# Editing an antibody against a Streptomyces MafI family immunity protein

A surface that mixes charged and nonpolar groups poses a chemical problem: a binder must cover the nonpolar parts while compensating any charge that it takes away from water. The site on this target, a MafI family immunity protein from Streptomyces, was such a surface. Its helices and loops presented carboxylates, arginines and histidines among leucines and a phenylalanine.

Target sequence: MTHDRAALAASWKRTRTHLDSARAYFAPLPGIDLSTTTEFLDHNELGLAFDCMVHLADDLGLPLDFWRHMDRAAREMRLYSDEPHMPHREAAASCRRHLAAASERD

Starting antibody Fv: VH: QVQLVQSGAEVKKPGASVKVSCKASGYTFSYYKIHWVRQAPGQGLEWMGYIWPVLSSAKYNEKFKGKATMTSDTSASTAYMELSSLRSDDTAVYYCARGGYGSNTAIYWGQGTTVTVSS VL: DIVMTQSPSTLSASVGDRVTITCKASQSIDDFLAWYQQKPGKAPKLLISDATSLESGVPSRFSGSGSGTEFTLTISSLQPDDFATYFCQQYWINPYTFGQGTKLEIK

The two are predicted to dock like this:
């Protein structure tokens, strides 16, 4: 069990690193309140933080690298399951859609 | 049990505004999106947008930007939708609805609020 | 906007019949499709989410199928309680549009 917990902690850290990198893309934007998202990140509620960031970004036209970080976080958390009723499924689908759109612009 | 209770029917004149409330109980209010859906008399359903209380942030159907303003008050477990510059074609039943966690489907529905706009 | 087109607009059927209602999306929505039932004077009721997943408490005679652009709702043996108007909704991309509805009537 000790190795399983170390592996989980390493996975959370990699996910957190991607979400932190994505979060930085909001900093130059006026009127975006990141306090709740930051609280979720600080408490390792990474799925909630992911959901919040997808919601906030949905209509902001953020660049490809933002969505690449979000995509990597989603892959690390295994959110791209085909199983119905999976947690965060709709936010993950939105992330993939935005990633594809941003790739076409760049 | 999850319950959404909406404010009562409103009769308004063109040019006025109205604020519809949706009081939630039986769950952690801030974690779930509240969607607003309208239905004009004899017509189908039209999605207007949602408010996500934990972020105090709304997303709108573009058709209703400038017409609708969606807000929430977490201390009162209540979502609000304000409609401005009312016209007769804003006459409809307005529903609030809650989905599953992180979901845009609508599992729980309010009873609806009839807004009638007439001269 | 994604246009959701239902057919038929009105369907007359008898108790015990198998009925099928079709919903077509103007572009792919994967399986992000819900079915709702609405009776006069009442709020809609969610029947099926994610195209095929039956919601808790919904009778097993209801089923959904499809993906991409074409979806069906099937009632295997129609009961008196099933006479209502049925709507599909996509939640793939904002705005989360509904179909125009299918009214299911006796006879």

All structures and changes in binding described here were predicted by calculation, and none was measured. Residues are numbered sequentially along each chain, not by an antibody convention. Each step made one edit to the template, meaning the best design up to that point.

1. The light-chain edit N94R replaced a CDR-L3 asparagine that had no consistent contact with the target. It was predicted to strengthen binding and entered the template. The arginine formed salt bridges with target D58 and D59, probably because its long, positive side chain could reach an acidic pair that asparagine could not. Elsewhere, light-chain S49 gained a hydrogen bond to target H85, and light-chain W92 met target A93.

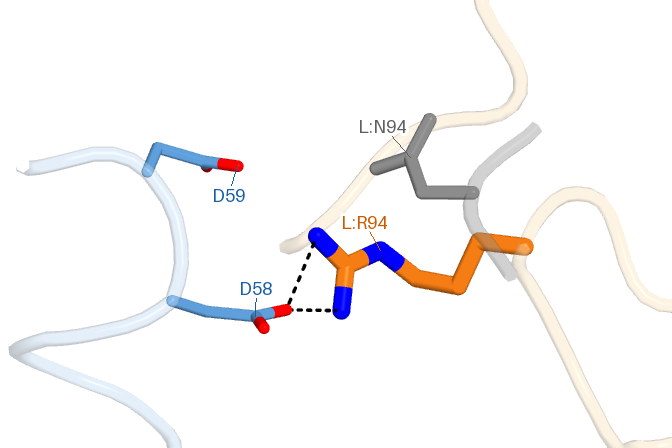
Light-chain N94R, with the old side chain in gray, the new one in orange, and target D58 and D59 in blue. Only one of the repeated predictions is pictured each time, with dashes for its possible hydrogen bonds; the text follows the consensus of the predictions, so the two can differ.

2. In CDR-H2, heavy-chain W52F changed a tryptophan that lay against target D51, C52 and H55. The calculation favored the edit, and it was kept. Phenylalanine touched the same three residues, while the hydrogen bonds from heavy-chain V54 to target T36 and from light-chain S49 to target H85 were lost, as was the contact of light-chain F32 with target E90. These changes did not explain the gain, although the smaller ring may have fitted the helix more comfortably.

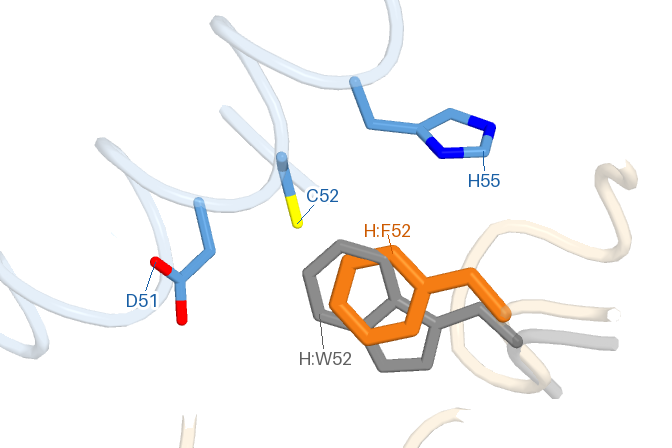
Heavy-chain W52F with target D51, C52 and H55.

3. Heavy-chain S57, which touched target H55 and hydrogen-bonded to it, received the edit S57F. The result was a far poorer predicted binder and was set aside. Phenylalanine still touched the histidine but could not supply the hydrogen bond, and a new bond from light-chain D50 to the backbone of target H85 did not compensate. The missing hydroxyl, the added bulk or both were probably responsible.

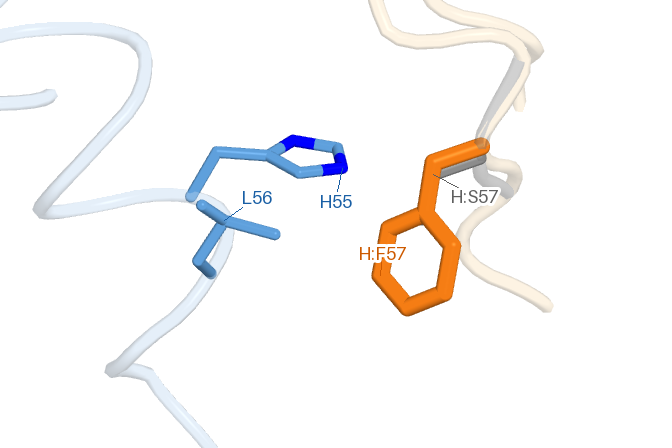
Heavy-chain S57F with target H55 and L56.

4. Heavy-chain L55H altered a CDR-H2 leucine nestled among target T36, C52 and H55. It was predicted to impair binding severely, so leucine stayed. The complex could not be modelled reliably, leaving no new contacts to interpret. A flat, polar imidazole may have been a poor substitute for a branched hydrocarbon in this space.

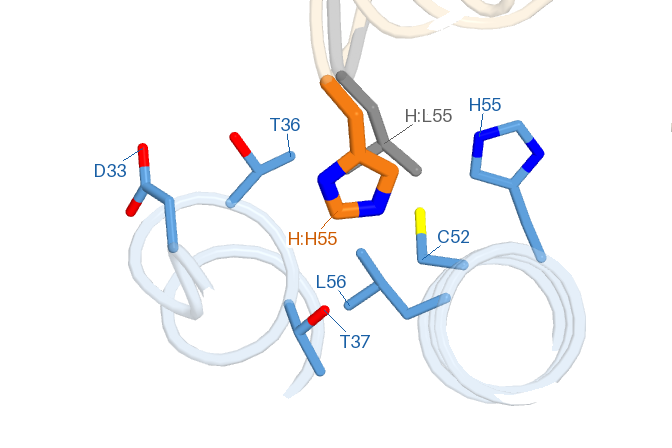
Heavy-chain L55H with target D33, T36, T37, C52, H55 and L56.

5. The CDR-L3 edit light-chain I93T replaced an isoleucine resting against target R97. Predicted binding was essentially unchanged, and the template kept isoleucine. Threonine maintained the contact, which suggested that a smaller, more polar branched side chain could serve as well.

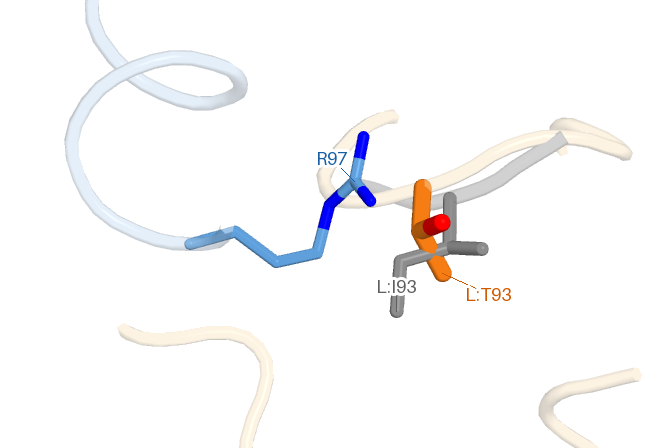
Light-chain I93T beside target R97.

6. In the same loop, light-chain Y96N removed a tyrosine that hydrogen-bonded to target E90. The calculation neither favored nor disfavored the edit, and it was not adopted. Asparagine made no lasting contact with the target. The original bond apparently contributed little, as can happen when water is an equally good partner.

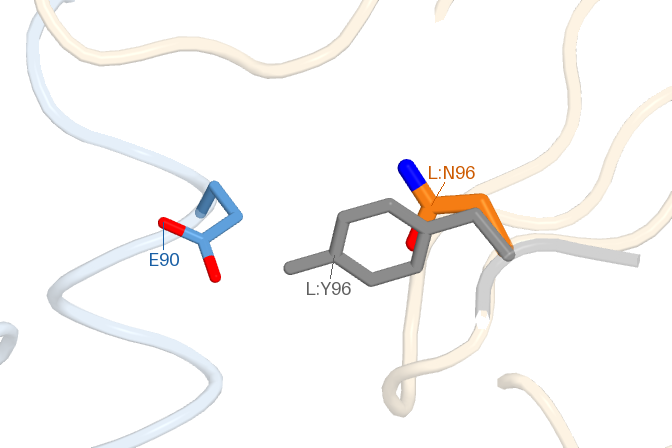
Light-chain Y96N with target E90.

7. Heavy-chain G100R added a side chain at a CDR-H3 glycine that had no stable target contact. This edit was predicted to improve binding and was carried forward. The arginine lay against target H85 and hydrogen-bonded to it, while light-chain S49 and D50 gained bonds to that histidine, the latter to its backbone. Target E90 gained contact with light-chain F32 and lost its packing against heavy-chain N104. The likely benefit was that arginine could reach a target loop which glycine left untouched.

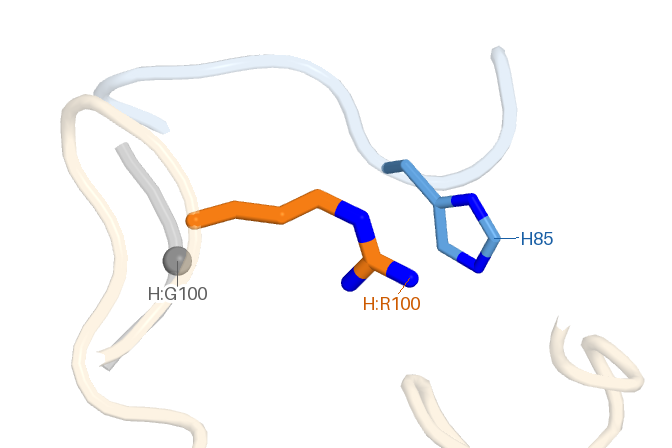
Heavy-chain G100R with target H85.

8. Further along CDR-H3, heavy-chain T105V exchanged a hydroxyl for a methyl group on a residue without a persistent target partner. Predicted binding stayed about level, and threonine was retained. Valine only grazed target E90, presumably too lightly to matter.

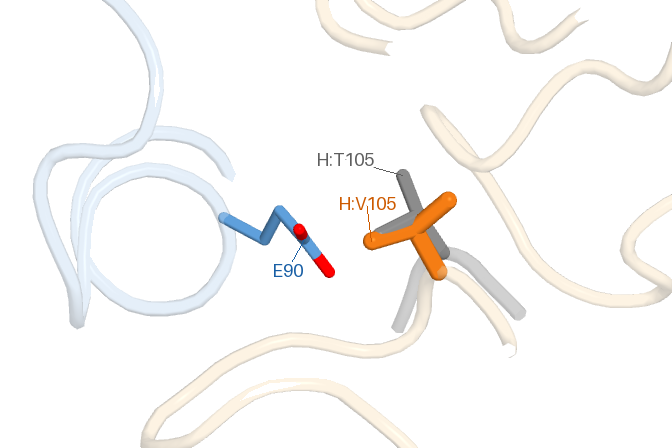
Heavy-chain T105V with target E90.

9. Heavy-chain I107V shortened another CDR-H3 residue that made no regular contact with the target. The variant was an equivalent predicted binder and was not kept. Valine likewise stayed clear of the target, so the missing carbon probably had no role at the interface.

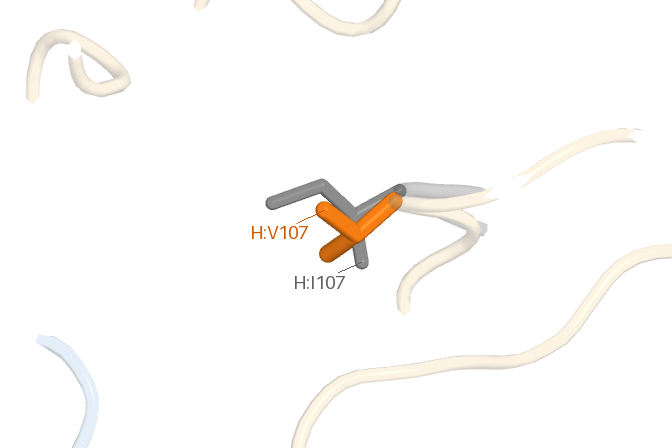
Heavy-chain I107V, with no target residue near enough to draw.

10. Light-chain D30S removed a negative charge from a CDR-L1 position that did not consistently engage the target. The calculation showed no real preference, and the template stood. Serine found no partner either, suggesting that charge mattered little here.

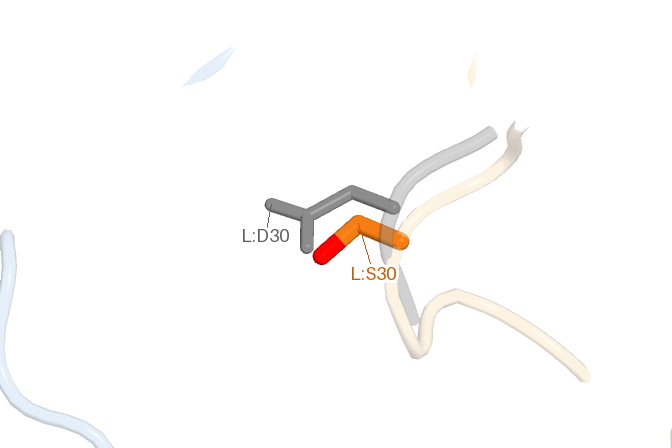
Light-chain D30S, with no target residue within drawing range.

11. In CDR-L2, light-chain E55P replaced a glutamate hydrogen-bonded to target H85. The edit was predicted to leave binding much as it was, and glutamate remained. Proline lost the bond and made no stable contact in its place. The histidine's several other partners may have made this one dispensable.

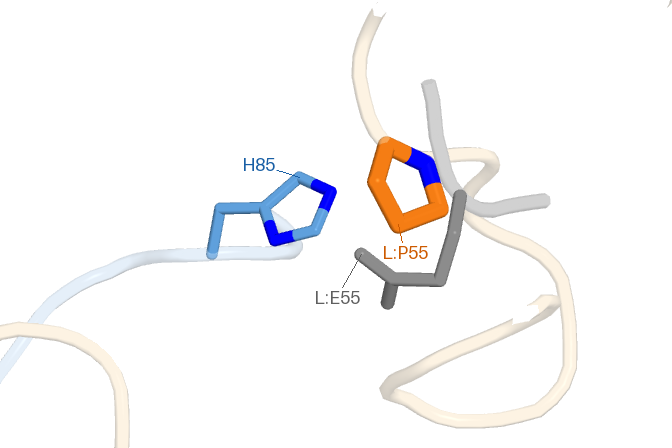
Light-chain E55P with target H85.

12. Heavy-chain R100N changed the arginine from step 7, which touched target H85 and hydrogen-bonded to it. The edit was predicted to weaken binding and was discarded. Asparagine had no lasting target contact. The hydrogen bonds from heavy-chain S103 to target E90 and from light-chain D50 to target H85 also disappeared, and gains elsewhere, including a salt bridge from heavy-chain K33 to target E90, did not offset the losses. Both glycine and asparagine seemed too short to engage the histidine.

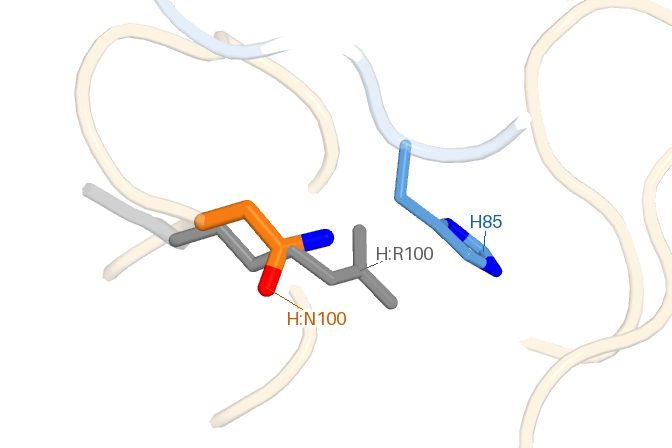
Heavy-chain R100N with target H85.

13. Light-chain L54D put a carboxylate in place of a CDR-L2 leucine that merely brushed target H85. Predicted binding hardly moved, and the template kept leucine. Aspartate made equally marginal contact, so the position probably lay too far toward the rim for its chemistry to count.

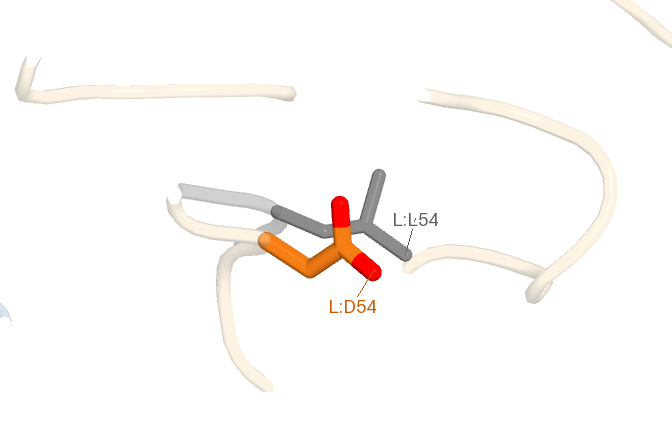
Light-chain L54D, with no target residue close enough to be shown.

14. Heavy-chain S103N enlarged the CDR-H3 serine that hydrogen-bonded to target E90. The calculation rated the two designs about equally, and serine stayed. Asparagine bonded instead to the backbone of target M86. Heavy-chain Y101 and G102 gained backbone hydrogen bonds to target H88 and R89, respectively, and heavy-chain K33 paired with target E90. Other contacts with target H85, P87 and E90 were lost, so gains and losses appeared to cancel.

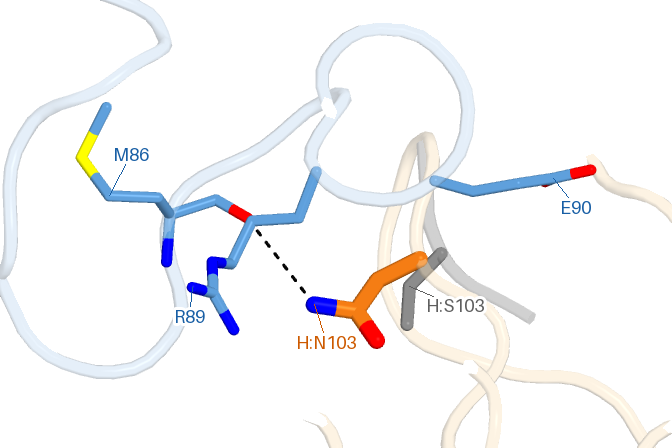
Heavy-chain S103N with target M86, R89 and E90.

15. Heavy-chain V54E replaced a CDR-H2 valine that sat against target T36 and F40 and, in this template, again bonded to T36 through its backbone. The edit was predicted to diminish binding greatly and was dropped. Glutamate preserved those contacts but brought its negative charge close to target E39. Heavy-chain K33 gained a salt bridge to target D51, while heavy-chain Y101 lost contact with target H88. Repulsion, together with the cost of placing a carboxylate against a nonpolar ring, was the likely cause.

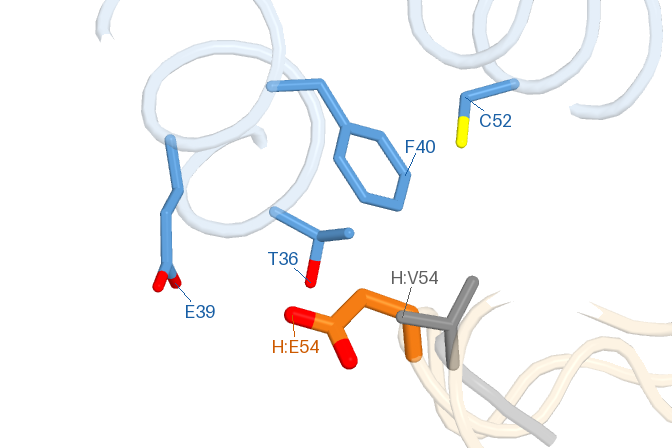
Heavy-chain V54E with target T36, E39, F40 and C52.

The best design was the template reached in step 7, which combined light-chain N94R with heavy-chain W52F/G100R. It was a far better predicted binder than the starting antibody, and its interface was modelled with confidence.

Final design: VH: QVQLVQSGAEVKKPGASVKVSCKASGYTFSYYKIHWVRQAPGQGLEWMGYIFPVLSSAKYNEKFKGKATMTSDTSASTAYMELSSLRSDDTAVYYCARGRYGSNTAIYWGQGTTVTVSS VL: DIVMTQSPSTLSASVGDRVTITCKASQSIDDFLAWYQQKPGKAPKLLISDATSLESGVPSRFSGSGSGTEFTLTISSLQPDDFATYFCQQYWIRPYTFGQGTKLEIK

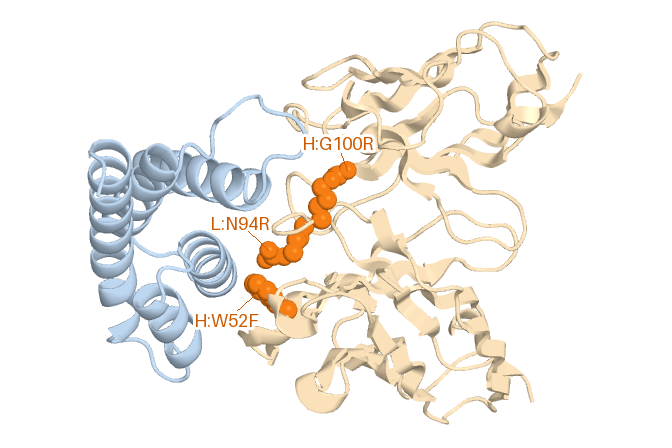
The whole final complex, with the target in pale blue, the antibody in pale orange, and the side chains that differ from the start as orange spheres.

The predictions favored a closely fitted CDR-H2 against the target surface formed by T36, F40, C52 and H55. On the heavy chain, this meant phenylalanine rather than tryptophan at position 52, nonpolar valine and leucine at 54 and 55, and a small hydrogen-bonding serine at 57. They also favored long, positive side chains at two positions: light-chain 94, facing target D58 and D59, and heavy-chain 100, reaching target H85.

Other contacts in the final model were never tested by an edit. Heavy-chain Y50 and K59 bonded to target H55, heavy-chain Y31 and Y101 covered target L48, light-chain D31 and D50 paired with target R89, and light-chain F32, Y91 and W92 lined the target helix from R89 to R97. Among the tested positions, those at the rim had little predicted influence, as did the individual hydrogen bonds of light-chain E55 and Y96.

By these predictions, the features to avoid all lay on the heavy chain: a negative charge at 54 near target E39, a polar ring at 55, a bulky nonpolar group at 57, and a short side chain at 100.